# Mutating a nanobody against a DUF4180 domain-containing protein

The target was a DUF4180 domain-containing protein from Sphingobacterium thalpophilum.

Target sequence: MKIDILKLNDEHIAEVSGDGILLKDLEDGLQIMADCGGVQAYKAILYQENISPDFFELKTRLAGDILQKYTLYDFDIAIVGDFERYNSKSLNDFIFESNKRKKINFVATRDEAIRKLTRS

Starting nanobody, numbered sequentially along the chain: QVQLVESGGGLVQPGGSLRLSCAASRSFSPLDIVGWYRQAPGKERESVASHGLFGREKYADSVKGRFTISRDNAKNTVYLQMNSLKPEDTAVYYCTTLEFYSTEFSWGQGTQVTVSS

Modelled complex:
């Protein structure tokens, strides 16, 4: 797992990347937040290719459990990926509702991720 | 579980100050959430001030600039300094903590703050 820090307008945004799946379960989700917080980043960019497909299967509750913790810790994220490839109405509704808030964002590009995380 | 004991509440005039204390039965981890919630009669419990990951401070908008959270790690104690108190600050104030891997908050019994009518 690699964490690159973007310093924008006195904000630290952690860009989390690496080879393969970095987020498989709740413990991985918490560890990512702890590692970012350790370098004073409370906003992070994640990439869909580094996240287990189980996250996008709402019946596993993986997404819900992780994002509840992130909300409690005021840890804002943006997930960069292609979310149109999913044919689940419940997932699409979840993404639509999540994107109305500044806390958890599903976006198509890195630039959009940065814009969402730096809006006050 | 961790035991939390609040003190320092009471009756104060508008514009006055109070300092709340919360003594814990154990030391706090940098990964724990530690903070203060309040509940006024007929309202839901709301967050007031907290230390999150590595002591990141967060305040409710209604108390920014007036309240300050702090801690004394040697005494396992968290404080809430409340200045420029207003009648709408009247509530029971609770000390709380969430251990990083826990799913449930630990709560103190609360201390009453009343800003005089």

All structures and changes in binding described here came from computation, and none was measured.

1. With p.Tyr101Glu in the binder's CDR3, the complex was predicted to be less stable. Tyr101 had rested against Leu30 on a target helix, whereas the glutamate variant could not be placed reliably on the target. A carboxylate was probably a poor substitute for an aromatic ring beside this leucine. The starting sequence remained the working design.

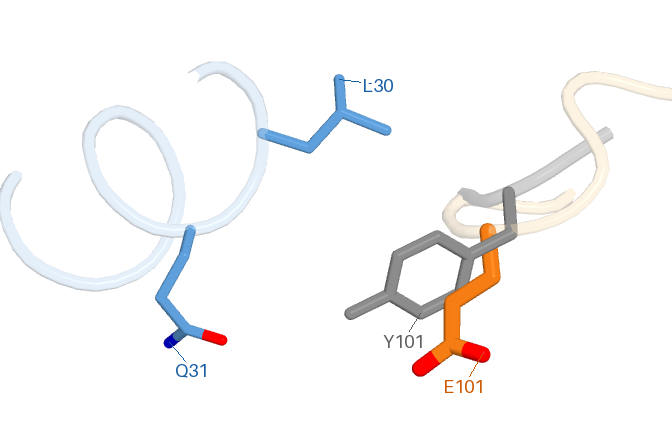
The site of p.Tyr101Glu, with the old side chain in gray, the new one in orange, and target residues Leu30 and Gln31 in blue. Here and below, any dashes link polar atoms that lie close in one sampled model; a bond that most other predictions lack is treated as absent in the text.

2. At the same position, p.Tyr101Arg strengthened predicted binding. The arginine gave up the tyrosine's contact with target Leu30 and formed a salt bridge with target Glu27, about one helical turn away. This acidic neighbour could explain both rounds, since it would attract arginine and repel glutamate. The mutation was carried into the working design.

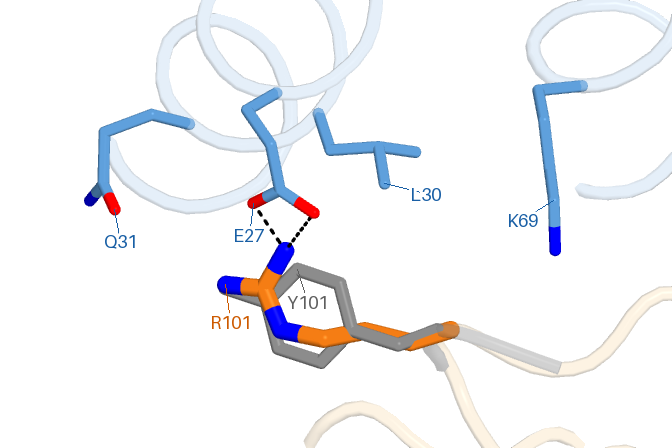
The site of p.Tyr101Arg, with target Glu27, Leu30, Gln31 and Lys69.

3. Predicted affinity for the p.Leu53Phe variant, altered in CDR2, fell far below that of the working design. Leu53 had nestled against target Met33, Gly37, Tyr42 and Tyr73, but phenylalanine yielded no dependable model of the complex. Both side chains are hydrophobic, so the likely difficulty was fitting a larger, rigid ring into the space. Leucine was kept.

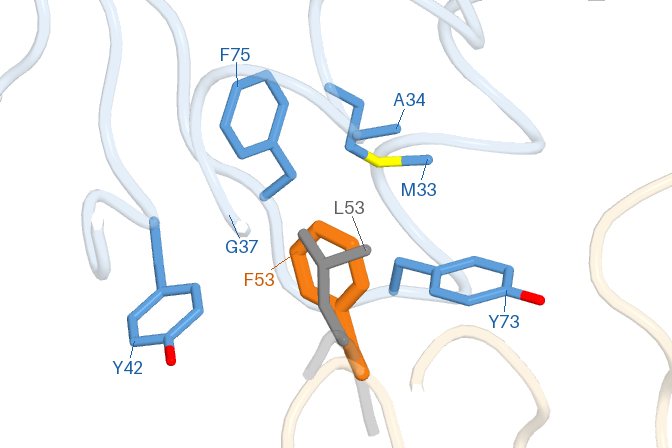
The site of p.Leu53Phe, with target residues including Met33, Gly37, Tyr42 and Tyr73.

4. All told, the CDR3 variant p.Phe100Ala was predicted to bind far more weakly. Phe100 had lain across target Leu30, Met33, Ala34 and Tyr73, while its backbone made a hydrogen bond to target Lys69. With alanine, the binder's placement became uncertain, presumably because a methyl group could not cover this broad hydrophobic patch. The mutation was dropped.

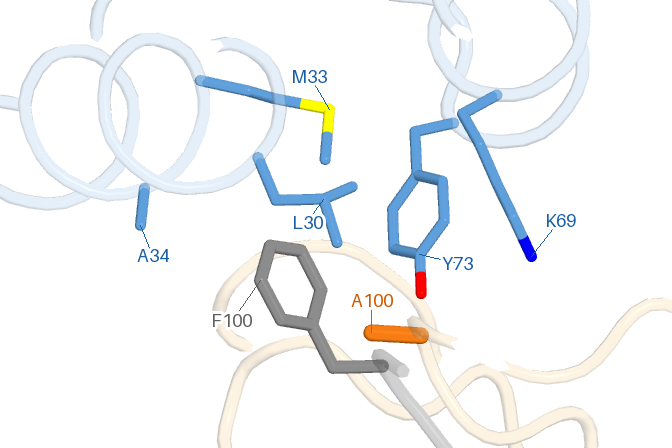
The site of p.Phe100Ala, with target Leu30, Met33, Ala34, Lys69 and Tyr73.

5. After p.Arg56Val in CDR2, computed affinity was much lower. Arg56 had leaned on target Tyr42 and held target Asp74 through a salt bridge and a hydrogen bond to that residue's backbone. Valine's short, nonpolar side chain can supply neither polar interaction, which may be why no convincing bound arrangement emerged. Arginine stayed.

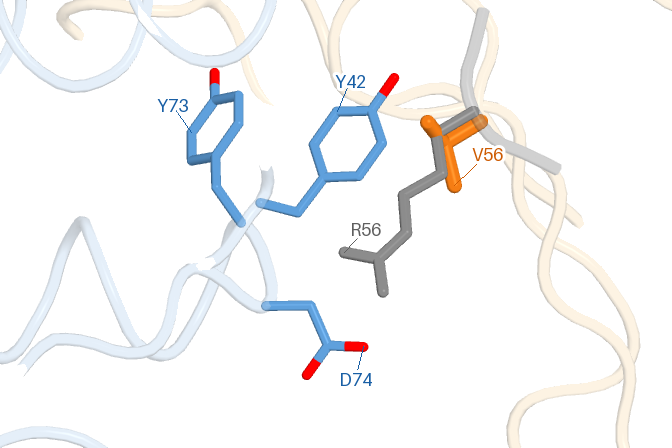
The site of p.Arg56Val, with target Tyr42, Tyr73 and Asp74.

6. Once the binder acquired p.Phe105Glu in CDR3, the modelled complex was less stable. Phe105 had covered target Leu72, whereas glutamate found no lasting partner. Elsewhere, binder Lys58 lost its packing against target Asp74. Replacing a hydrophobic contact with an unpaired charge probably accounted for the decline, and the working design was left unchanged.

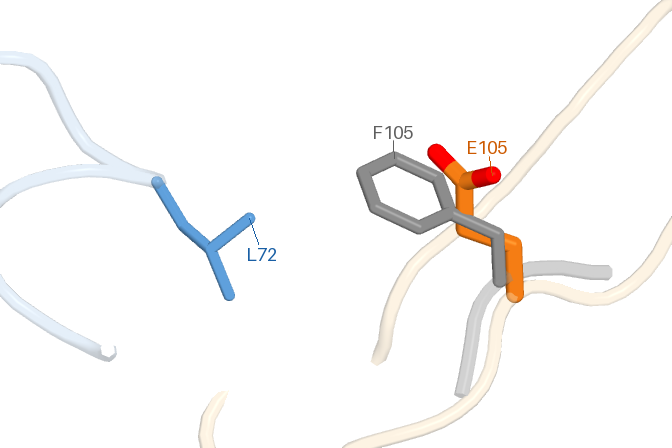
The site of p.Phe105Glu, with target Leu72.

7. The CDR2 mutation p.Arg56Ser greatly weakened predicted binding and was discarded. Where arginine had engaged target Tyr42 and Asp74, the serine variant gave no trustworthy structure from which to read contacts. Serine can form hydrogen bonds, unlike valine, so the result suggested that polarity alone could not replace arginine's reach and positive charge.

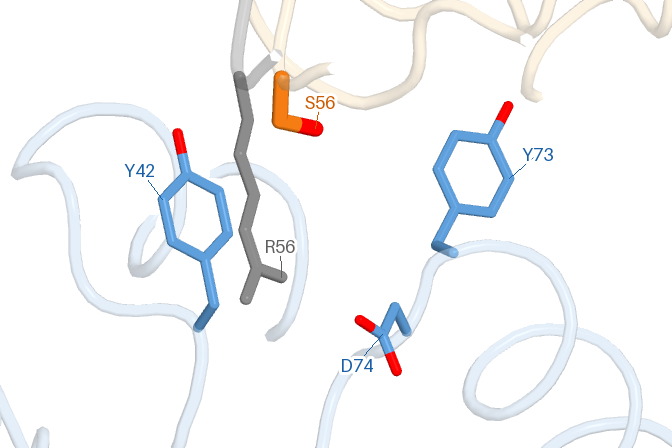
The site of p.Arg56Ser, with target Tyr42, Tyr73 and Asp74.

8. Predicted affinity for the CDR3 variant p.Phe100Gly dropped sharply. Glycine removed the ring that had contacted target Leu30, Met33, Ala34 and Tyr73, and the binding mode was left undefined. Glycine may also have loosened the loop, but the similar result with alanine pointed to lost hydrophobic bulk as the shared cause. Phe100 was retained.

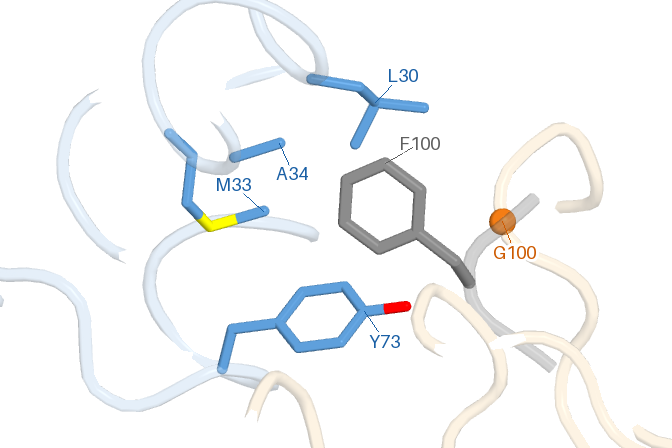
The site of p.Phe100Gly, with target Leu30, Met33, Ala34 and Tyr73.

9. Overall, the CDR2 variant p.Arg56Ile was expected to bind far more weakly, and it was set aside. Isoleucine offered more nonpolar surface than valine for target Tyr42, but nothing to replace arginine's bonds to target Asp74. Again the complex could not be modelled with confidence, suggesting that extra hydrophobic bulk did not compensate for those polar interactions.

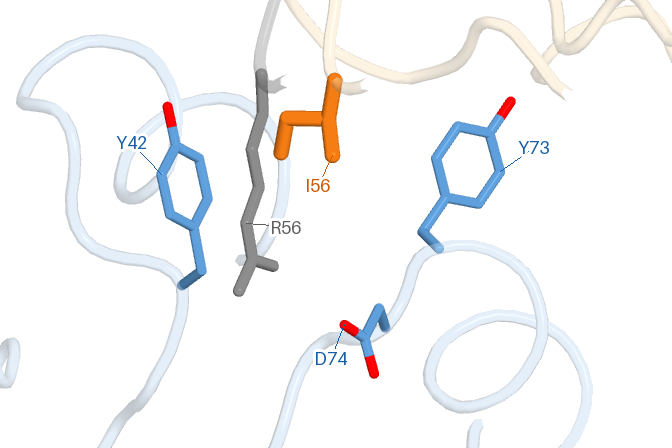
The site of p.Arg56Ile, with target Tyr42, Tyr73 and Asp74.

10. After p.Leu98Phe in CDR3, predicted affinity was far lower. Leu98 had only grazed target Leu72 and Tyr73, yet the phenylalanine variant had no well-defined position on the target. Such slight contacts did not explain so large a loss, although the ring may have crowded the interface or displaced its own loop. Leucine remained.

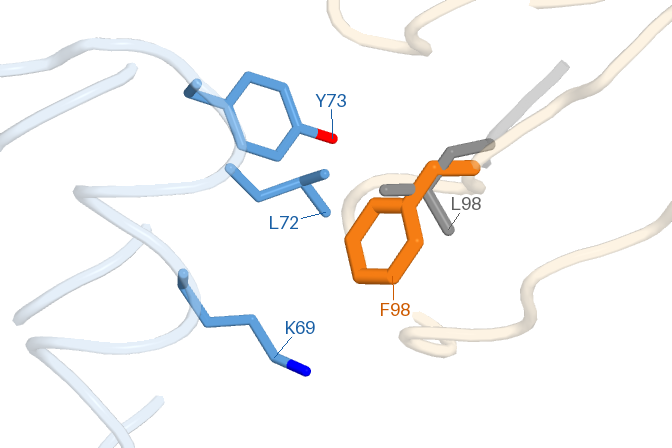
The site of p.Leu98Phe, with target Lys69, Leu72 and Tyr73.

11. With p.Gly52Leu in CDR2, the complex was predicted to be far more stable. Gly52 had made no persistent contact with the target. Leucine brushed target Leu72, Tyr73 and Asp74, and binder Arg56 gained packing against Asp74, its salt-bridge partner. These additions seemed modest for so large a gain, so leucine may also have filled a gap or steadied the loop carrying Arg56. It joined Arg101 in the working design.

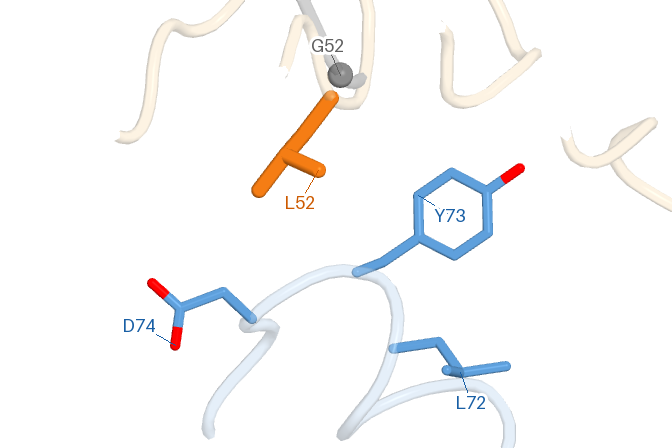
The site of p.Gly52Leu, with target Leu72, Tyr73 and Asp74.

12. In CDR1, p.Leu31Val left predicted binding essentially unchanged from the new working design. The shorter valine lost leucine's contact with target Ala34, but its backbone still made a hydrogen bond to target Tyr73. Binder Arg101 also gained packing against target Glu27. The Ala34 contact appeared either minor or easily offset, and the mutation was not adopted.

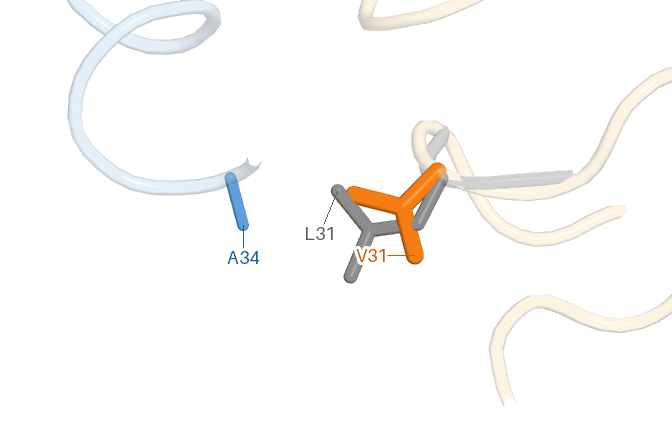
The site of p.Leu31Val, with target Ala34.

13. Predicted affinity for the CDR2 variant p.Lys58Ala stayed about the same. Lys58 had lain against target Asp74 and formed a salt bridge with it, while alanine made no sustained contact. Exposed salt bridges often contribute little because water competes for both charges, and binder Arg56 may already have satisfied this aspartate. The working design kept lysine.

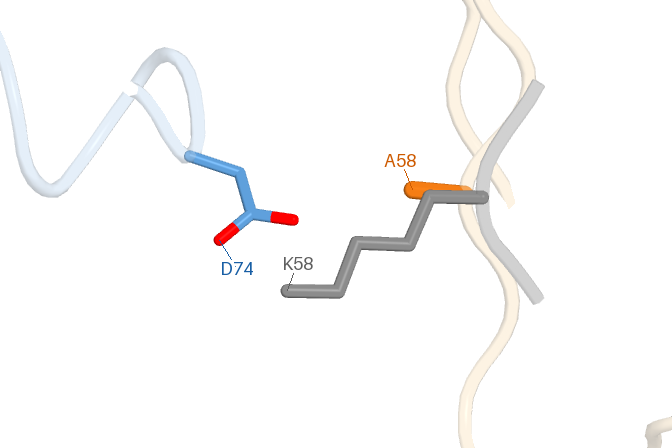
The site of p.Lys58Ala, with target Asp74.

14. On balance, the CDR2 variant p.Arg56Asn was computed to bind more weakly and was not retained. Asparagine preserved the contact with target Tyr42 but lost the packing, hydrogen bond and salt bridge with target Asp74. A contact gained between binder Leu53 and target Gly37 did not make up the difference. The decline was milder than with valine, serine or isoleucine, but those rounds had lacked Leu52, so asparagine was not necessarily the better substitute.

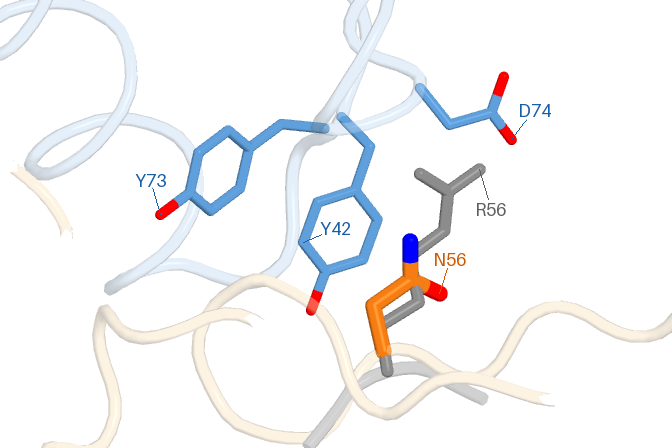
The site of p.Arg56Asn, with target Tyr42, Tyr73 and Asp74.

15. After p.Leu31Lys in CDR1, modelled affinity was about the same. Like valine, lysine gave up the contact with target Ala34 and kept the hydrogen bond from its backbone to target Tyr73. Tolerance of such different residues suggested that the side chain mattered little here, as befits a bond made by the main chain. Leu31 stayed.

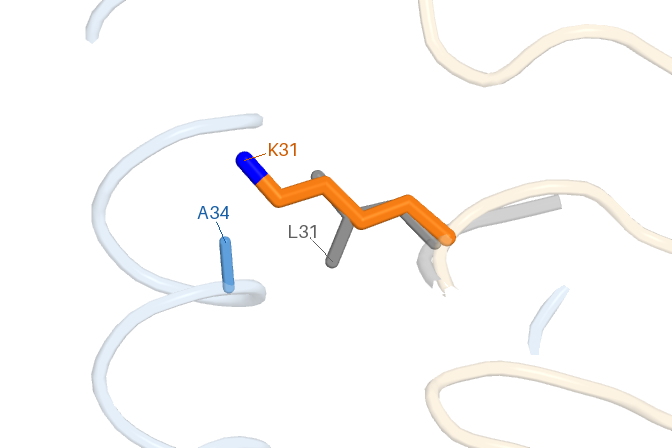
The site of p.Leu31Lys, with target Ala34.

16. When the binder acquired p.Phe54Leu in CDR2, the predicted complex was less stable. Phe54 had spanned target Gly37 and Gly38, whereas leucine reached only Gly37. Glycines leave the backbone of a helix exposed, and a flat ring probably covered that surface better than a branched side chain. Phenylalanine was kept.

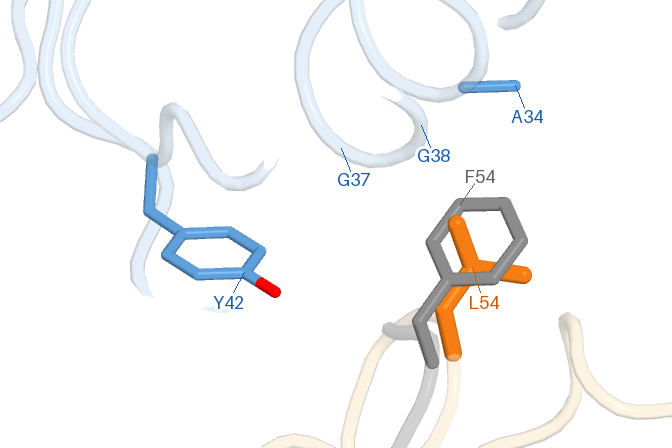
The site of p.Phe54Leu, with target Ala34, Gly37, Gly38 and Tyr42.

The best design overall carried p.Gly52Leu and p.Tyr101Arg. It was predicted to bind far better than the starting nanobody, and its interface was modelled with confidence.

Final sequence: QVQLVESGGGLVQPGGSLRLSCAASRSFSPLDIVGWYRQAPGKERESVASHLLFGREKYADSVKGRFTISRDNAKNTVYLQMNSLKPEDTAVYYCTTLEFRSTEFSWGQGTQVTVSS

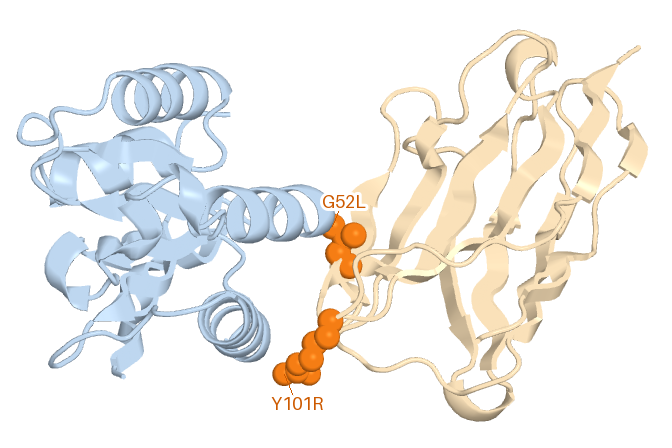
The whole final complex, with the target in pale blue, the binder in pale orange, and the side chains introduced by p.Gly52Leu and p.Tyr101Arg as orange spheres.

Against this target, the predictions favored a binder that covered the helical surface with well-fitted hydrophobic side chains. Binder position 100 called for a large one, with phenylalanine lying over target Leu30, Met33, Ala34 and Tyr73. Position 53 suited leucine, which contacted target Met33 and Tyr73 in the final model. Aromatic rings served at position 54, over the target's glycines, and at 105, over target Leu72. At position 52, leucine was strongly preferred to glycine despite touching the target only lightly. Binder Ile33 and Ser102 also made contacts but were never varied.

The predictions also favored long, positively charged side chains facing the target's acidic residues, with binder Arg56 paired to Asp74 and binder Arg101 to Glu27. The side chains at binder positions 31 and 58 appeared to matter little. The changes to avoid, by these predictions, were replacing Arg56 with a shorter neutral residue, stripping the ring from Phe100 or Phe54, enlarging Leu53 or Leu98 to phenylalanine, and placing glutamate at position 101 or 105.